Mutational analysis of a nanobody against a Vibrio DUF4286 protein

A helical methionine, flanked by acidic residues, lies at the centre of the binding site on the target, a DUF4286 domain-containing protein from Vibrio. All structures and effects on binding described here are computed rather than measured. The binder is a nanobody, and both chains are numbered sequentially.

Target sequence: MILYEVNLSISNEIADDYMAWLKPHIQAMLKFEGFIKAELYQNTEQEDDKTNIVASYYVDNEDNLQAYINEMSADMRADGIKRFGDKCVATRRILKLTNTYTSGDNSAHI

Starting nanobody: QVQLVESGGALVQPGGSLRLSCAASGFTFPINLIRWYRQAPGKEREWVAGIVPIIDSTSYEDSVEGRFTISRDDARNTVYLQMNSLKPEDTAVYYCAAVTLRRGAGAYVYWGQGTQVTVSS

Backbone model:
Amino acid sequence: MILYEVNLSISNEIADDYMAWLKPHIQAMLKFEGFIKAELYQNTEQEDDKTNIVASYYVDNEDNLQAYINEMSADMRADGIKRFGDKCVATRRILKLTNTYTSGDNSAHI
Amino acid sequence: QVQLVESGGALVQPGGSLRLSCAASGFTFPINLIRWYRQAPGKEREWVAGIVPIIDSTSYEDSVEGRFTISRDDARNTVYLQMNSLKPEDTAVYYCAAVTLRRGAGAYVYWGQGTQVTVSS
């Protein structure tokens, strides 16, 4: 499982319009092969005139994500840039799931 | 068998118009991106225009923006390139390409055979 994390710093003046665009855009992203689900998070550590959002895409393997990045990502990003310009800044990282822990799965060996 | 077939290439005078077609057949999976490319004699193949069907987003190379329009007809599985205000430098073989992201295999790019456009007085 791969986490493709898109960190969005959105000017507050366009935040409502951006979110209205972003939600159907996420649904379109989930049509790509290997994209399993997505989650939206709002960063609770708000500062200044920005809205900070994280769109987290869960992708089944690195090859499917790399195919998206190589062939589609520029065209998908260009749509947002054309609409909103520099009023939204995005950074991206790719994370590989290594371990999962749950509160009910307590193997405390003292 | 998947196939792309371009048509509509012709000889036209400067200032004329043409509409190219790219007909897709045999695809049992979504096409994620359709692009038009062109190749002039002795030059590298260059990108001209693209469309992302699922978001209905179009893009163009700077020298053709405002003159060329890419569109699609989903009922006919066909993408069009409307070319207006044609110039001699638009002379090339025009190719369509379909990009698909396939499960477990990454990306595939399918090419048509090309259609000749000649702009000459």

That methionine, target M72, touches binder N32 and L33 in CDR1, V52 in CDR2 and L101 in CDR3. Beside it, binder R35 forms a salt bridge with target D75 and a hydrogen bond to the backbone of target E71. Each variant is made from the current lead, initially this nanobody, and compared with it.

With R35→H and L101→N, the binder shows a predicted loss in affinity. No reliable pose emerges, but histidine probably cannot replace arginine's reach and charge, and asparagine is a polar substitute for a leucine lying against target A67, Y68 and M72.

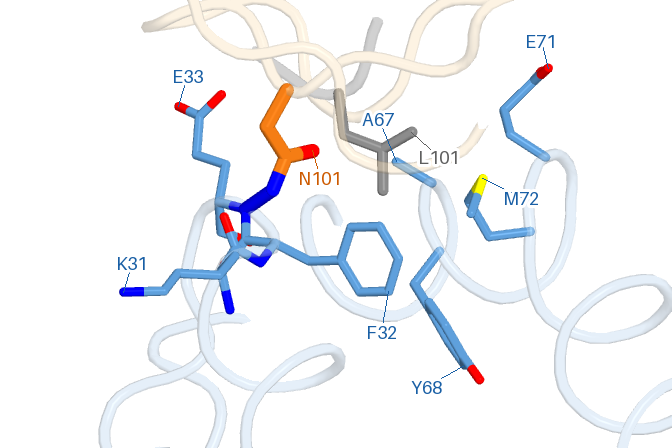
L101→N near target A67, Y68 and M72, with the old side chain gray, the new one orange and target residues blue. These views use one predicted model apiece and draw its polar contacts as dashes; the discussion ignores those that don't recur across predictions.

The pair I55→R and L101→F seems to hurt modelled binding. In the current lead, CDR2 residue I55 rests on target M76 and D79. The variant's placement is uncertain, so either the new charge or the bulkier ring could be responsible.

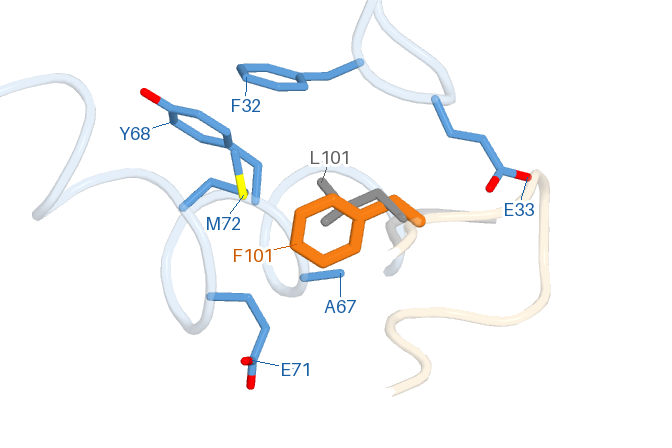
L101→F near target F32, A67, Y68 and M72.

The variant with I34→V, I55→P and S59→N is expected to bind more avidly and becomes the current lead. Proline meets target P24 in place of M76 and D79, N59 gains contact with target A78, and position 34 stays off the interface. Binder V52 shifts from target M72 to M76, and binder E65 gains a salt bridge with target K82. No single mutation can be credited.

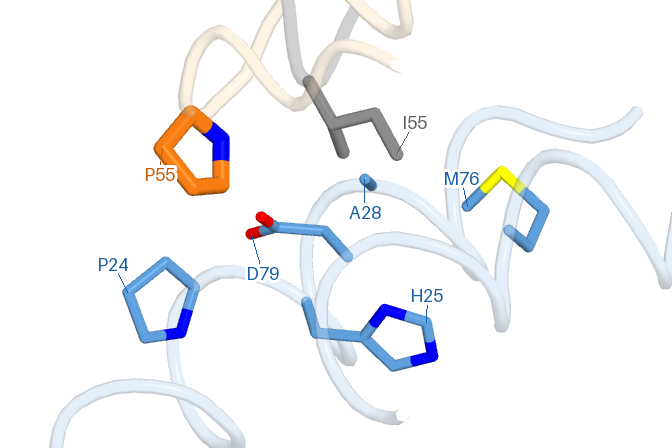
I55→P near target P24, M76 and D79.

Predicted binding after R35→Y, P55→F and A107→N is much weaker. The original residues engage target E71, D75 and P24, and their replacements cannot be placed with confidence. Losing the positive charge opposite D75 is a plausible contributor.

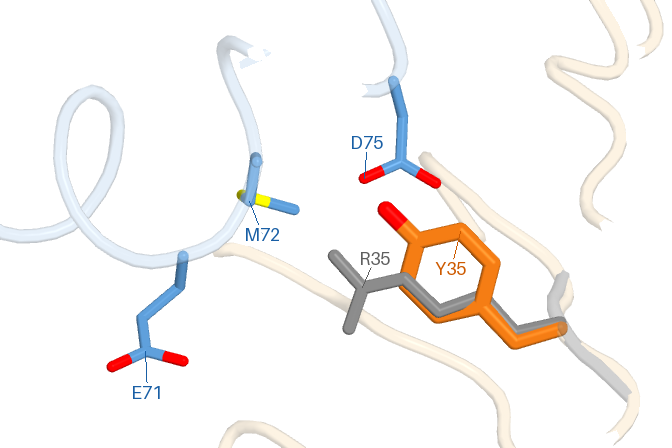
R35→Y laid onto the earlier design's pose, near target E71, M72 and D75.

Combining P55→M with R103→H is a computed setback for binding. CDR3 residue R103 forms a salt bridge with target D60 and a backbone hydrogen bond with target E33. The new geometry is unresolved, though a shorter, mostly neutral histidine is unlikely to keep the salt bridge.

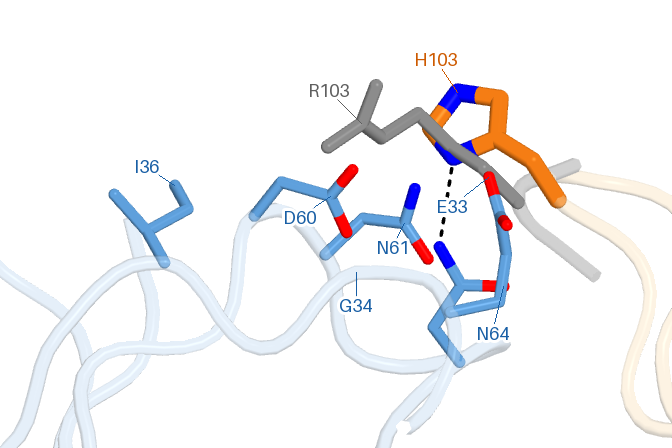
R103→H near target E33, D60 and N64.

After L33→M and L101→N, the binder shows a large predicted loss in affinity. Both leucines touch target M72, and L101 also lies against target F32, F35, N64 and A67. Disruption of this largely nonpolar packing is a reasonable inference, although no dependable pose supports it.

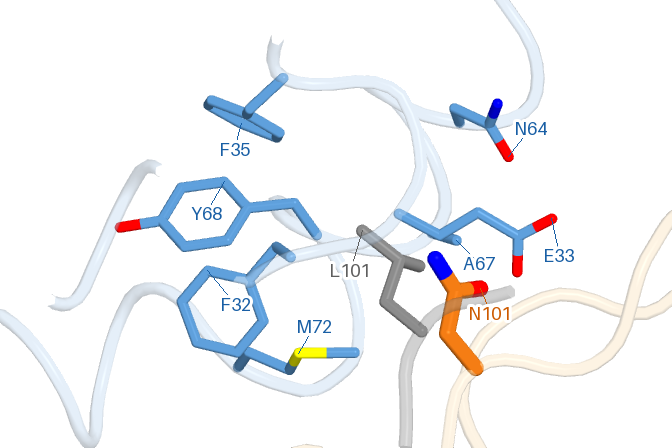
L101→N near target F32, F35, A67 and M72.

Together, L33→I and Y108→I appear to help modelled binding, and both are carried forward. Isoleucine touches target M72 and D75 just as leucine does, while CDR3 position 108 has no stable target contact before or after. The contacts do not explain the gain.

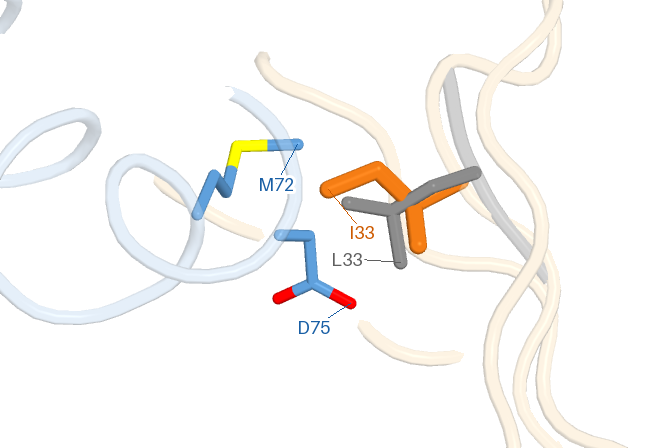
L33→I beside target M72 and D75.

The binder with N32→D and V52→I is expected to bind far less avidly. N32 hydrogen-bonds to the backbone of target K31, whereas aspartate lies against target F32 and M72 without that bond. I52 keeps valine's contacts with target D75 and M76. A negative charge against nonpolar residues may be costly, though the added bulk at 52 could also matter.

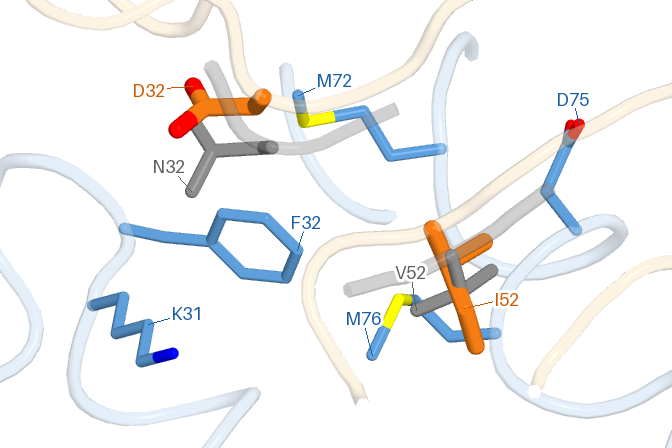
N32→D and V52→I near target K31, F32, M72, D75 and M76.

Computed binding after S57→T and L101→T is much weaker. CDR2 position 57 stays against target D79, but T101 touches only target E33 and M72, giving up F32, F35, N64, A67 and Y68. Neighbouring binder R102 and R103 lose their salt bridge and backbone hydrogen bond, respectively, to target E33. Threonine seems too short and polar for this patch.

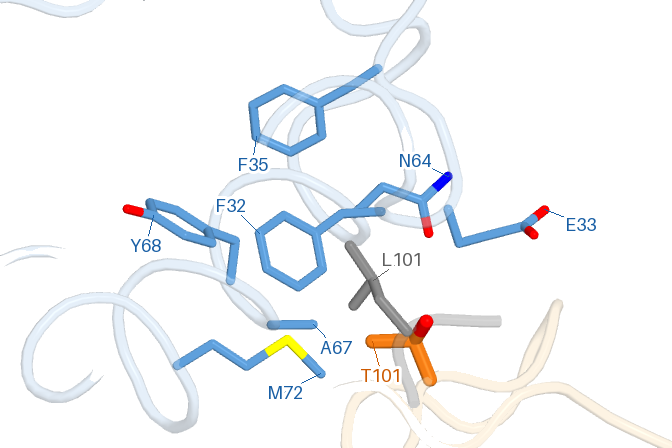
L101→T near target F32, E33, F35, Y68 and M72.

The pairing of P30→D with R35→Y is a major predicted setback. CDR1 residue P30 only grazes target K31, while tyrosine again removes the charge that pairs with target D75. The latter is the likelier cause, but the variant has no trustworthy pose.

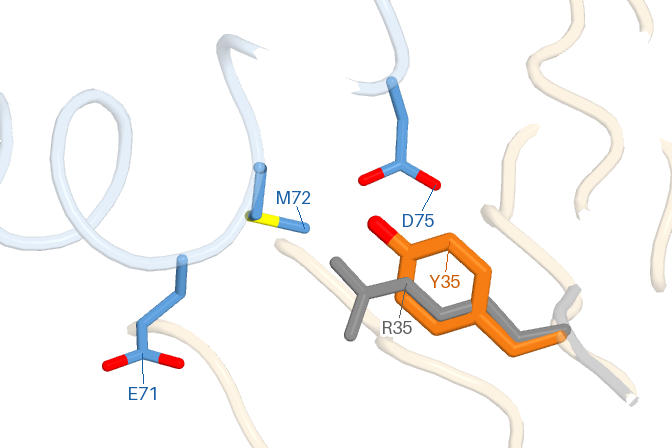
R35→Y superimposed on the earlier design's pose, beside target E71 and D75.

With V52→K, T58→D and R102→N, modelled affinity falls sharply. The new contacts are uncertain. Lysine puts a charge where valine meets target D75 and M76, aspartate could repel nearby target D79, and asparagine cannot keep the salt bridge to target E33.

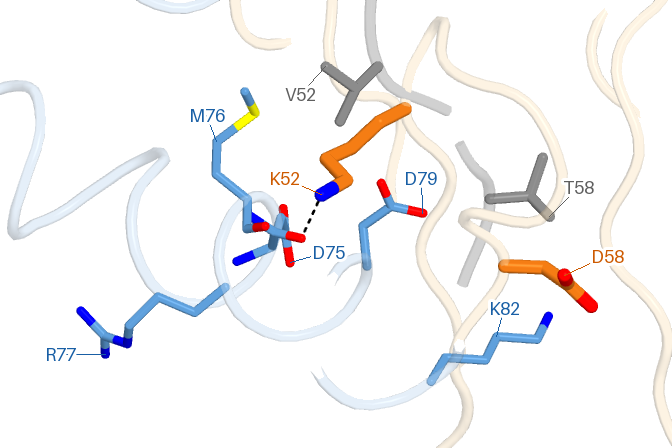
V52→K and T58→D near target D75, M76 and D79.

The set P53→Y, L101→F and G106→P seems to hurt predicted binding badly. Binder P53 and G106 only brush target K31 and A67, respectively, but exchanging prolines and glycines can reshape loops. With no settled pose, altered loops and crowding at 101 both remain possible.

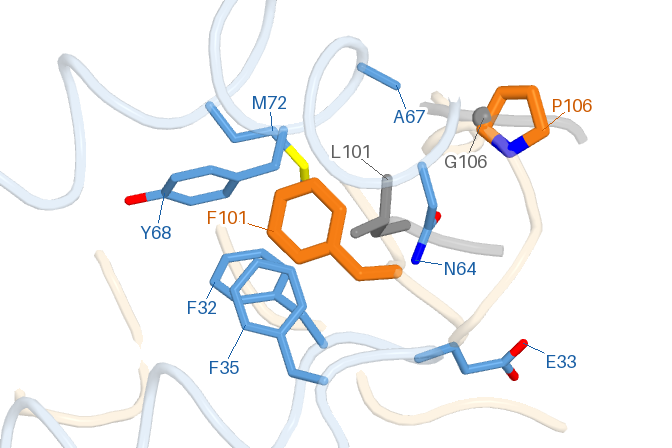
L101→F and G106→P laid onto the earlier design's pose, near target F32, A67 and Y68.

The variant with I33→L and P55→L is expected to bind far less avidly. Position 33 keeps its partners, and L55 reaches target H25, A28 and M76, whereas proline has no persistent contact in the current lead. However, binder N32 loses its hydrogen bond to target K31, and binder L101 loses target F35 and N64. These losses may outweigh the new packing.

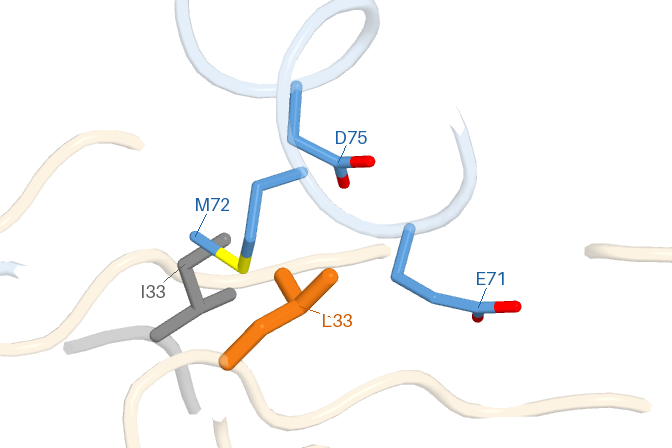
I33→L near target E71, M72 and D75.

Modelled binding after I54→R, S57→A and L101→K is much weaker. R54 trades packing against target H25 and A28 for contact with P24 and a hydrogen bond to the W21 backbone, while A57 stays on target D79. K101 hydrogen-bonds to target N64 but leaves F32, F35, Y68 and M72, and binder R103 loses its polar links to target E33 and D60. The new hydrogen bonds apparently do not compensate.

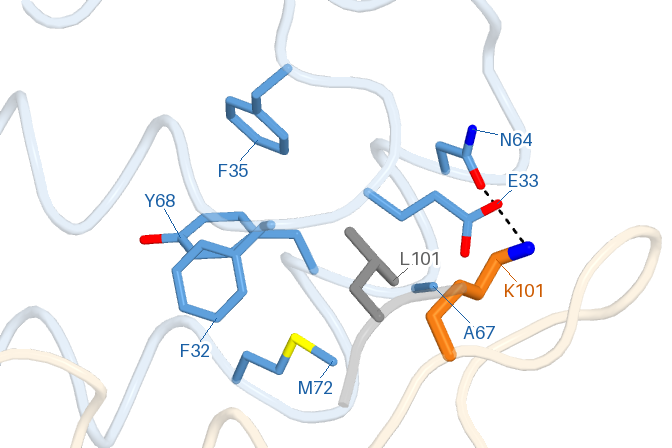
L101→K near target F32, E33, N64 and A67.

In CDR3, V99→Y with T100→M is a severe computed setback. Position 99 still contacts target M72 and position 100 still skims it, but binder L101 loses target N64 and M72. The larger side chains may push the adjacent leucine out of place.

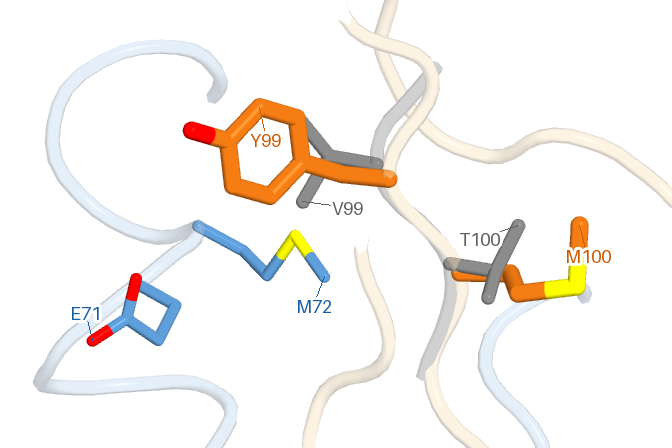
V99→Y and T100→M beside target E71 and M72.

After P30→T, D56→I and V99→F, the binder shows a large predicted loss in affinity. Positions 30 and 56 give up marginal contacts, with target K31 and with target D79 and R83, while F99 remains on target M72. These changes explain little, although a ring at 99 again accompanies a loss.

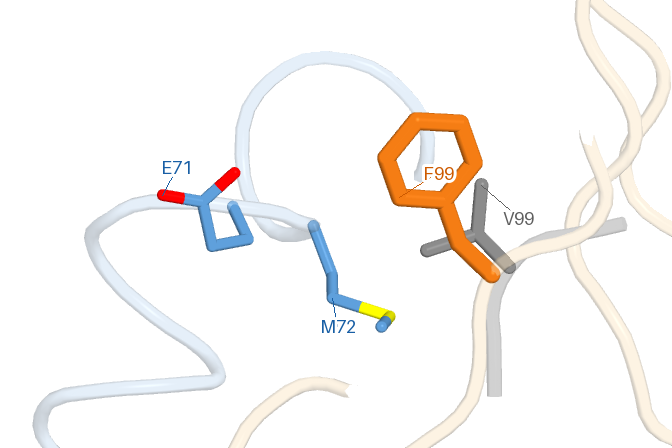
V99→F beside target E71 and M72.

Introducing I54→V, D56→E and L101→Y appears to hurt computed binding greatly. Valine shortens a side chain lying against target H25 and A28, and glutamate lengthens a peripheral one. The complex cannot be modelled confidently, but tyrosine, like phenylalanine, may fit poorly in the space leucine occupies.

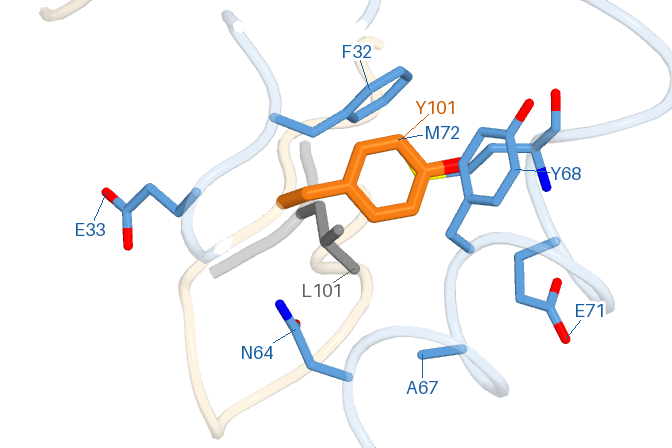
L101→Y laid onto the earlier design's pose, near target F32, Y68 and M72.

The binder with P55→L and S57→E is expected to bind more avidly and becomes the current lead. L55 adds packing against target P24, H25 and A28. E57 hydrogen-bonds to target H25 and stays against D79 despite their like charges. Binder A107 gains target M72, while binder N32 loses its bond to target K31. Unlike the earlier P55→L variant, this one retains I33 and all the L101 contacts, suggesting that the value of L55 depends on its context.

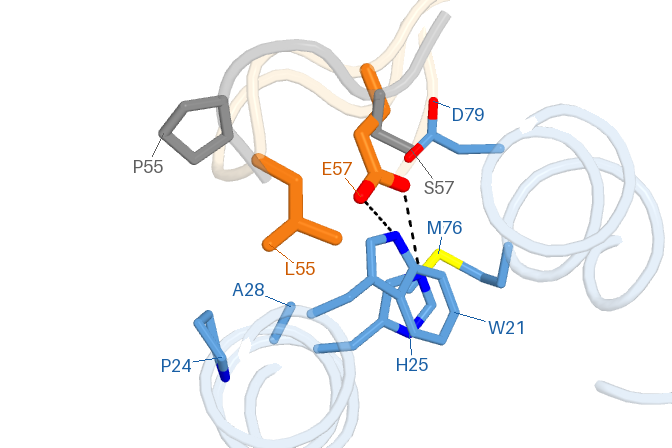
S57→E and P55→L near target P24, H25, A28 and D79.

This variant is the best design overall, with predicted binding far stronger than at the start. It differs from the starting nanobody by L33→I, I34→V, I55→L, S57→E, S59→N and Y108→I.

Final nanobody: QVQLVESGGALVQPGGSLRLSCAASGFTFPINIVRWYRQAPGKEREWVAGIVPILDETNYEDSVEGRFTISRDDARNTVYLQMNSLKPEDTAVYYCAAVTLRRGAGAIVYWGQGTQVTVSS

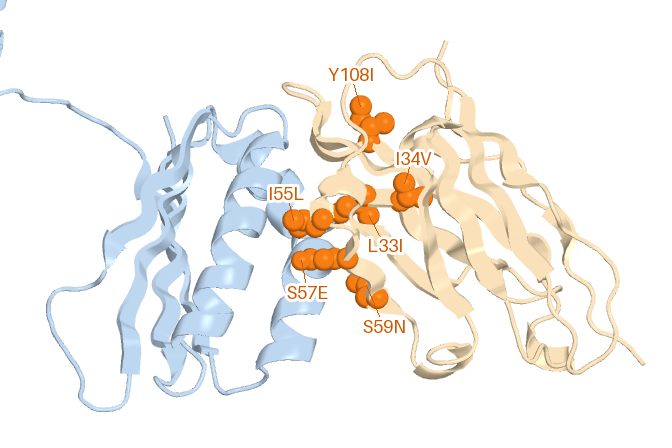
The whole final complex, with the target pale blue, the binder pale orange and side chains that differ from the start as orange spheres.

The predictions favor a binder that surrounds target M72 with compact aliphatic side chains. Binder L101 appears central, lying against target F32, F35, N64, A67, Y68 and M72, with binder I33, V52 and V99 extending the packing along the helix. Around this core they favor arginines opposite the target's acids: R35 with D75, R102 with E33 and R103 with D60. A neutral asparagine appears to suit binder position 32. In CDR2, the favored combination is a nonpolar L55 and a hydrogen-bonding E57 at target H25, with N59 against target A78.

The predictions disfavor variants with polar, charged or aromatic residues at binder position 101, aromatic rings at 99, new charges at 32 or 52, or replacements for the interface arginines. Because every variant carries several mutations, these preferences for individual positions remain inferences.